# Fitting a helical minibinder to cytochrome C

A methionine, with its flexible, sulfur-bearing side chain, sits beside a leucine on a helix of our target, cytochrome C from Rhodocyclales. Polar side chains and neighboring loops complete the site for a 68-residue minibinder. All structures here, and every verdict on binding, come from computation rather than measurement.

Target sequence: MRKIAIVIGMLAFASLAQGADAGSPQTNYMLHCSGCHGVDGSGSPGAGIPTMVNTLGHFLRVSGGRDFLVQVPGTSQSALPNGAVAELLNWILGKFSPTEIPPGSSPYSEQEVARLRNQPLDDVPAFRAEIVGRLKGIGIVIE

Starting binder: QSYSARLLRRYKRLLELFRALTSDPDDLREFAERAEQQFEREVAESGDAGGEEALRQLRRYIRDYLNQ

A model of the two together, with the target as the first chain:
């Protein structure tokens, strides 16, 4: 008399793969941004990729600057979901330009990213130049 | 050099650069897992004949990477 017991002993490994679809901001920066902006955010100014270091937070001070950071092709055209893009932008600002972030600024939200991401800029250099001009008008000179 | 070979070299470089950001084993594991997933998508989308072999090579590299 032999019992054949099929024991499906699949130990459920904890599917706590946080960010299985999104990943952490640190991981996403390395995969999606660091190739052009550098590990340290310094960019390649000679190649037309301005530094983010001690600079990027100033964009939050003037009209269009906050929106621009979402609308640039590197951000808006990434494969990342909107929540991951929001977390990434918040991480980038805190990492490379914490002292330039205006007091009282809100973090980017998933909803804000979703709205802006679908509104790509027609002429990115021209729009950036307008923001740089607005910053100069309030006494902040950036490249 | 094939598309998959160039992509493999890029991803090995990203793994090494990421180790310069952190020594936390959990961060390194997460990055390696996400990098492998992204690499697999990119080689699959390319249709490059070398993609499966390149993916096997990346998996071996990651195994050694996580054991450092």
């Amino acid at each position: 008399m032999r019992k054949i017991a099929i024991v499906i002993g699949m130990l459920a490994f904890a599917s706590l793969a946080q960010g299985a679809d999104a990943g952490s901001p640190q991981t996403n920066y390395m995969l999606h941004c660091s190739g052009c902006h550098g590990v340290d955010g310094s960019g390649s100014p000679g190649a037309g990729i301005p530094t983010m270091v001690n600079t990027l937070g100033h964009f939050l001070r003037v009209s269009g600057g906050r929106d621009f950071l979402v609308q640039v092709p590197g951000t808006s055209q990434s494969a990342l979901p909107n929540g991951a893009v929001a977390e990434l932008l918040n991480w980038i600002l805190g990492k490379f330009s914490p002292t330039e972030i205006p007091p009282g600024s809100s973090p980017y939200s998933e909803q804000e990213v979703a709205r802006l991401r679908n509104q790509p800029l027609d002429d990115v250099p021209a729009f950036r130049a307008e923001i740089v001009g607005r910053l100069k008008g309030i006494g902040i000179v950036i490249e | 050099q094939s598309y998959s070979a160039r992509l493999l070299r890029r991803y090995k470089r990203l793994l090494e650069l990421f180790r310069a950001l952190t020594s936390d084993p959990d961060d390194l594991r997460e990055f390696a897992e996400r990098a492998e997933q992204q690499f697999e998508r990119e080689v699959a989308e390319s249709g490059d004949a070398g993609g499966e072999e390149a993916l096997r090579q990346l998996r071996r590299y990651i195994r050694d990477y996580l054991n450092q």

At the outset, the binder's first helix lays L17, F18 and L21 across a patch formed by target Q26, M30 and V39. On its second helix, F31 rests against target T27, M30 and L31, while D27, E30 and R34 supply hydrogen bonds.

Each candidate is compared with the parent sequence, the best design so far. Residues belong to the binder unless labeled as the target's.

## The periphery and the second helix

The first candidate, R9A, leaves predicted binding about the same. Neither arginine nor alanine at this first-helix position keeps a steady contact with the target, and the parent sequence stands.

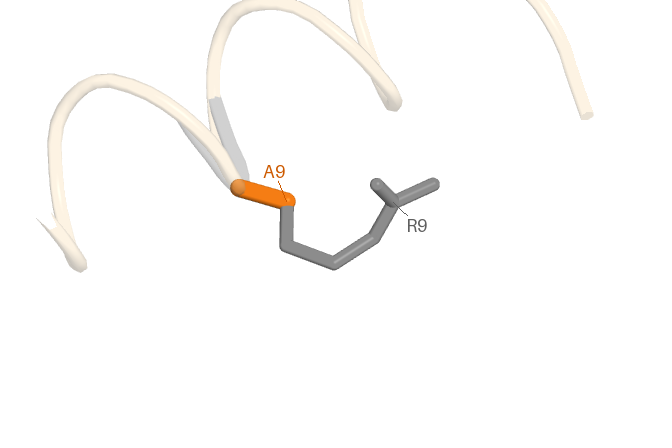
R9A, with the old side chain gray and the new one orange; target residues, blue in close-ups, are too distant to appear. The close-ups each come from a single predicted structure, whose polar contacts are dashed; only those that persist from model to model count as bonds in the text.

D24G/R34V/Q38L brings a large predicted gain and becomes the parent sequence. Loop position 24 has no lasting contact either way. On the second helix, R34 hydrogen-bonds to the backbone of target A20, D21 and A22, whereas V34 nestles against target T27 and L31. L38 also meets target L31, replacing a glutamine that grazes target H32. Elsewhere, R41 gains a salt bridge to target D21, while L17 leaves target V39 and D27 loses its bond to target Q26. Nonpolar cover for the leucine and the new charge pair plausibly outweigh these losses, though no single change can be credited.

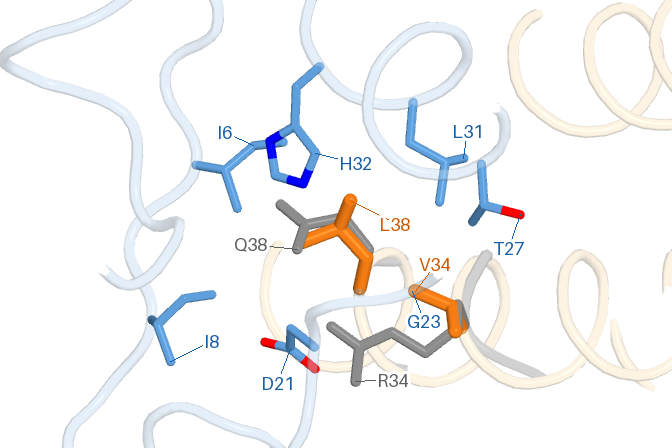
R34V and Q38L, with target residues including D21, T27, L31 and H32.

A35F/Q37Y/R41F is predicted to diminish binding sharply and is dropped. In the parent sequence, A35 lies against target L31, Q37 brushes target A20 and D21, and R41 pairs with that aspartate. The candidate cannot be placed reliably, so explanations are inferences: F41 cannot form a salt bridge, and F35 may crowd the leucine.

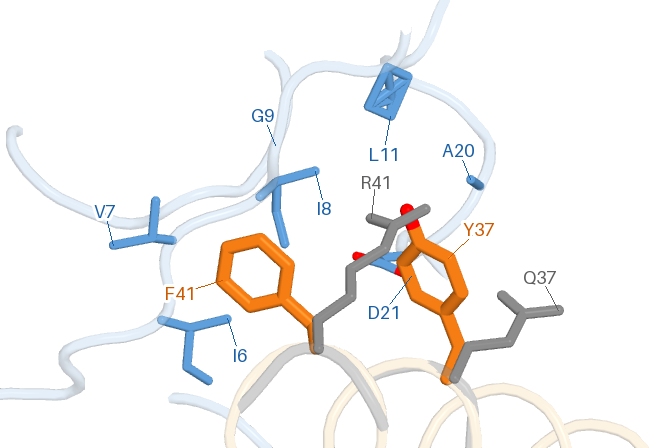
R41F and Q37Y, with target residues including A20 and D21.

## Around the target's methionine and leucine

L21F/E30Q/A35E gives a large predicted loss, and no dependable binding arrangement emerges. The parent's L21 touches target M30 and V39, and its E30 hydrogen-bonds to target S24 and T27. Phenylalanine may be too bulky, glutamine alters the hydrogen-bonding pattern, and E35 would put a charge beside target L31. Any of these could be responsible.

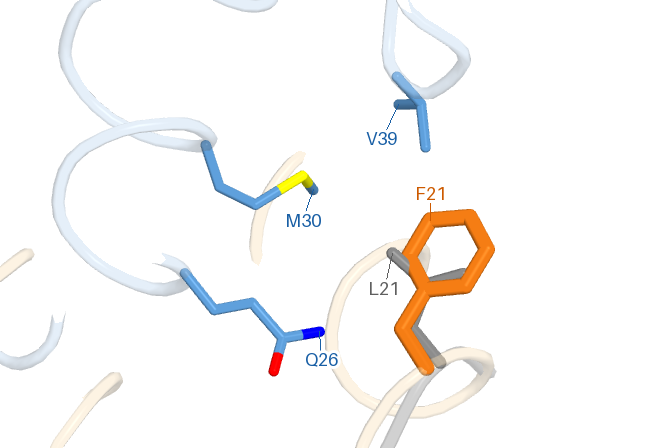
L21F beside target Q26, M30 and V39.

F31M alone is predicted to weaken binding greatly. The phenylalanine spans target T27, M30 and L31; with methionine, the binder's placement becomes uncertain. Since both are nonpolar, the ring's broad, rigid shape probably matters.

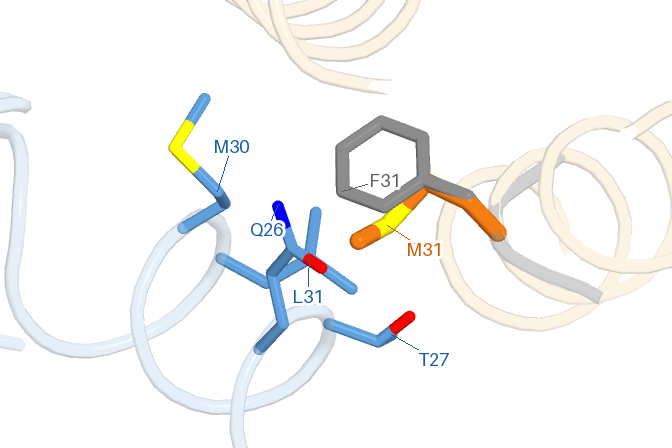
F31M among target Q26, T27, M30 and L31.

For F18Q/L21F/E30T, the predicted loss is again large, with no trustworthy model of the complex. Glutamine removes the ring that lies on target Q26 and M30, position 21 grows bulkier, and threonine may fall short of the glutamate's partners, target S24 and T27. These effects cannot be separated here.

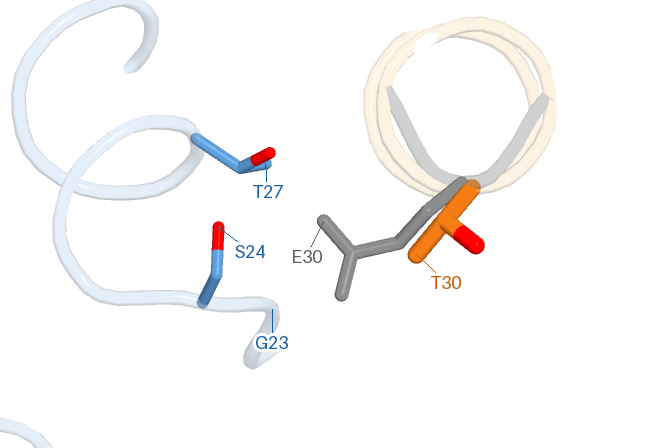
E30T near target G23, S24 and T27.

R10F/A35L/R41K produces a steep predicted loss and leaves the binding geometry unresolved. R10, on the first helix, only skims target L31. Leucine may overfill the space where A35 meets that residue, and lysine, although still positive, may not reproduce arginine's pairing with target D21.

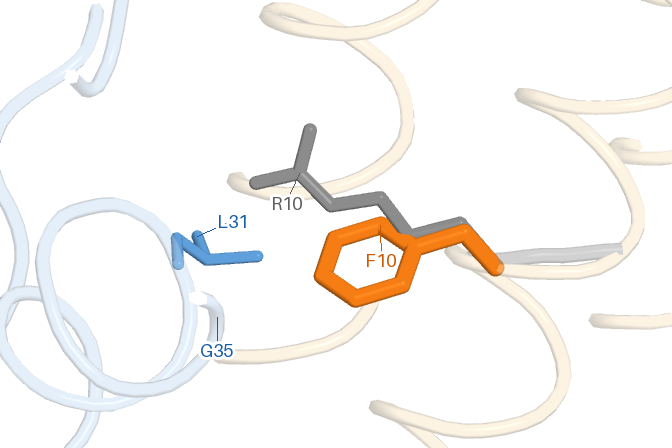
R10F with target L31 and G35.

With F31N, predicted binding falls heavily and no convincing placement is found. A small polar amide is probably a poor substitute for a ring against target M30 and L31, in keeping with the methionine result.

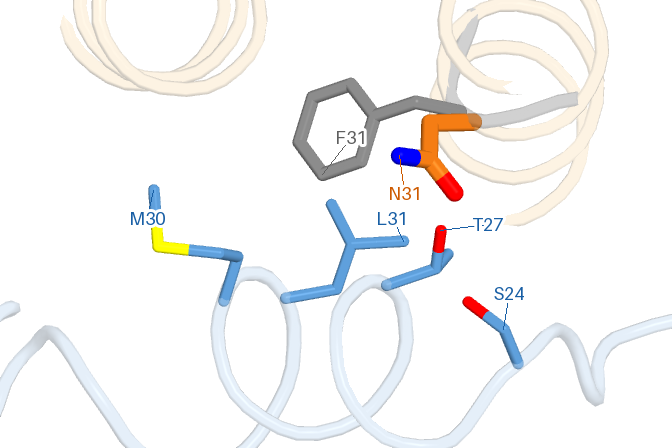
F31N among target S24, T27, M30 and L31.

L14V/E30Y/F31D also yields a large predicted loss, without a reliable complex. L14 only grazes target M30, L31 and S34, so suspicion falls on the other changes. Tyrosine removes the carboxylate that bonds to target S24 and T27, and aspartate would bring charge into a nonpolar patch.

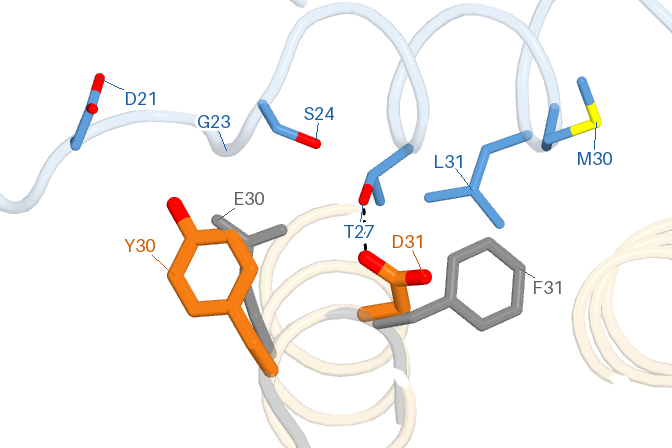
E30Y and F31D, with target residues including S24, T27, M30 and L31.

F18A is predicted to diminish binding severely, leaving the binder's position in doubt. A methyl group presumably cannot cover target Q26 and M30 as the ring does, and this single change isolates the importance of F18. The parent sequence still carries only D24G/R34V/Q38L.

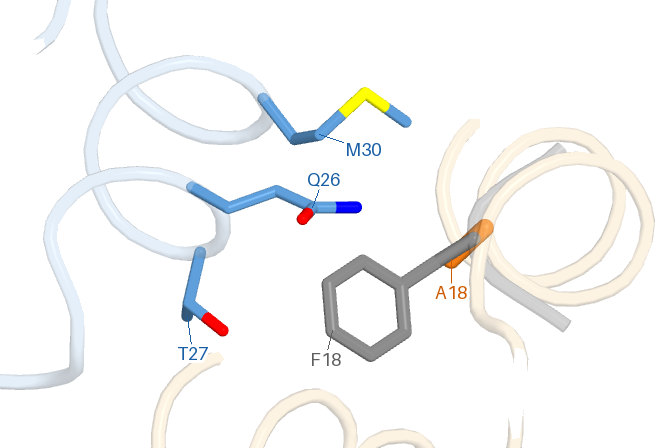
F18A beside target Q26, T27 and M30.

## The target's aspartate loop and the binder's loops

S23P/V34R/G47D gives a predicted loss and is set aside. Loop positions 23 and 47 have no stable target contact before or after. The restored R34 bonds to the backbone of target A20 and D21, but valine's contact with target L31 disappears, as does the R41 salt bridge. This mirrors the earlier exchange and suggests that the two arginines compete for the same loop, although neither candidate isolates position 34.

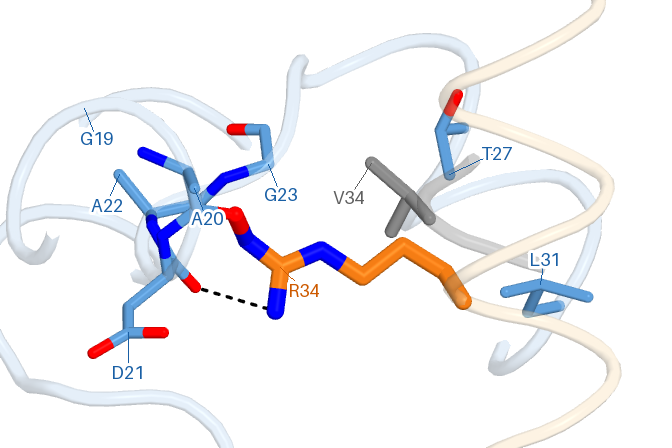
V34R, with target residues including A20, D21, A22, T27 and L31.

Q37R is predicted to boost binding and joins the parent sequence. Where glutamine hardly reaches target A20 and D21, the longer arginine settles against the alanine. Its positive charge may also suit the nearby aspartate, though no salt bridge from R37 is seen.

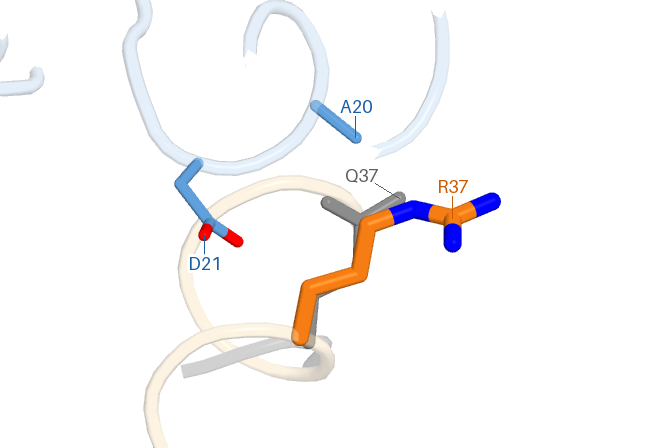
Q37R next to target A20 and D21.

R19A/T22N/Y61H delivers a predicted gain, and all three changes are carried forward. They lie in the first helix, a loop and the third helix, respectively, and none steadily touches the target in either form. Elsewhere, L14 now rests on target L31 and S23 hydrogen-bonds to target Q26. A subtle repositioning is possible, but the contacts do not reveal how these changes act.

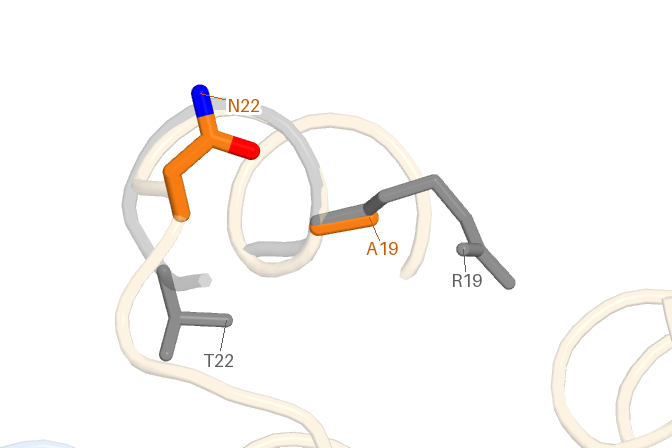
R19A and T22N, with no target residue near enough to draw.

## Along the target helix and its flanking loops

E30D causes a large predicted loss despite preserving the charge. Aspartate keeps the hydrogen bonds to target S24, including its backbone, and to target T27, but no longer packs against the threonine. Glutamate's extra methylene may provide both that contact and a more comfortable reach, although the visible difference is small for so large an effect.

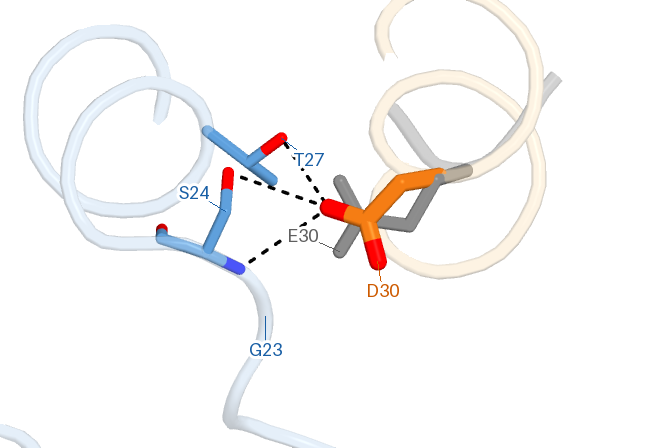
E30D near target G23, S24 and T27.

L14F/L17I/F18Y is predicted to diminish binding and is not kept. On the first helix, F14 adds target M30 to the existing contact with target L31. L17, back against target V39 in this parent sequence, becomes an isoleucine that also reaches the methionine. Y18 retains the contacts with target Q26 and M30, but S23 loses its bond to that glutamine. Crowding may be the cause; more contacts need not mean a better fit.

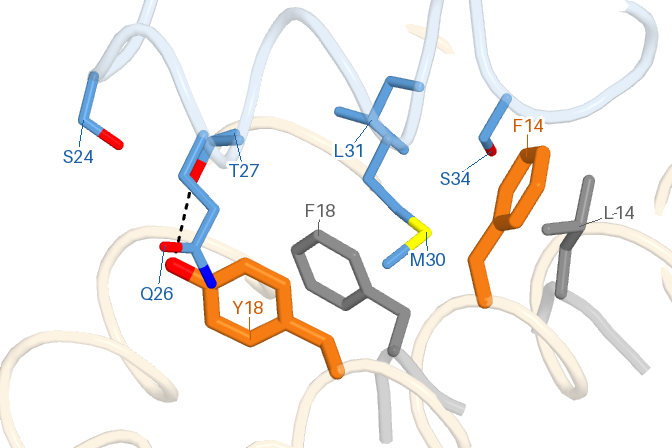
F18Y and L14F, with target residues including Q26, M30, L31 and S34.

L14I/L17M/A35G results in a predicted loss, so the parent sequence stays. Position 14 shifts from target L31 to target M30, and M17 still meets target V39. G35 scarcely reaches target L31, and E30 stops packing against target T27. Thinner cover on the leucine, along with glycine's tendency to destabilize helices, could explain the result.

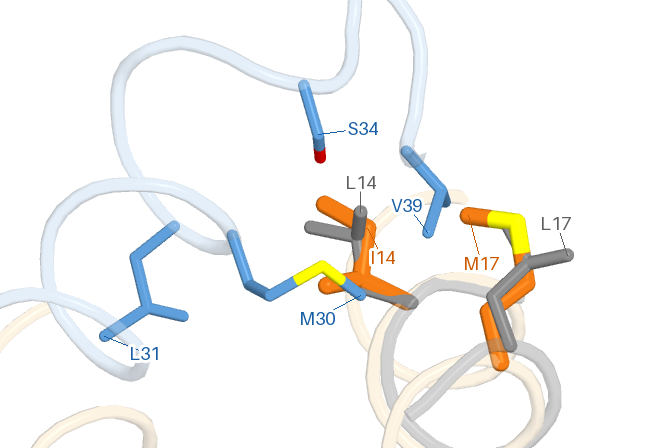
L14I and L17M with target M30, L31, S34 and V39.

## The whole interface

The best design overall carries R19A/T22N/D24G/R34V/Q37R/Q38L/Y61H. It shows a large predicted gain over the start, and its interface is modelled with confidence.

Final binder: QSYSARLLRRYKRLLELFAALNSGPDDLREFAEVAERLFEREVAESGDAGGEEALRQLRRHIRDYLNQ

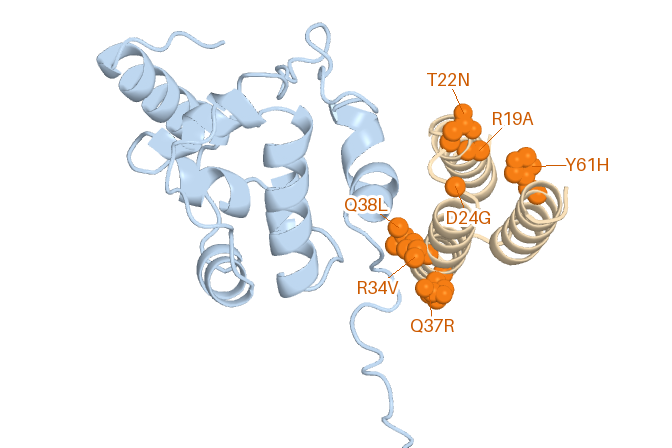
The final complex, with the target pale blue, the binder pale orange and side chains that differ from the start as orange spheres.

The predictions favor phenylalanines at binder positions 18 and 31, both against target M30, and a glutamate at 30 that bonds to target S24 and T27. Single changes support all three. They also support arginine at 37, which in the final model bonds to the backbone of target A20.

Evidence from combined changes is less direct. It favors nonpolar L14, V34, A35 and L38 around target L31, L17 on target V39, S23 bonded to target Q26, and R41 paired with target D21.

The predictions argue against replacing the ring at 18 or 31 with a small, polar or flexible side chain, and against shortening E30. More tentatively, they discourage bulk, charge or glycine at 35, phenylalanine at 21, and arginine at 34.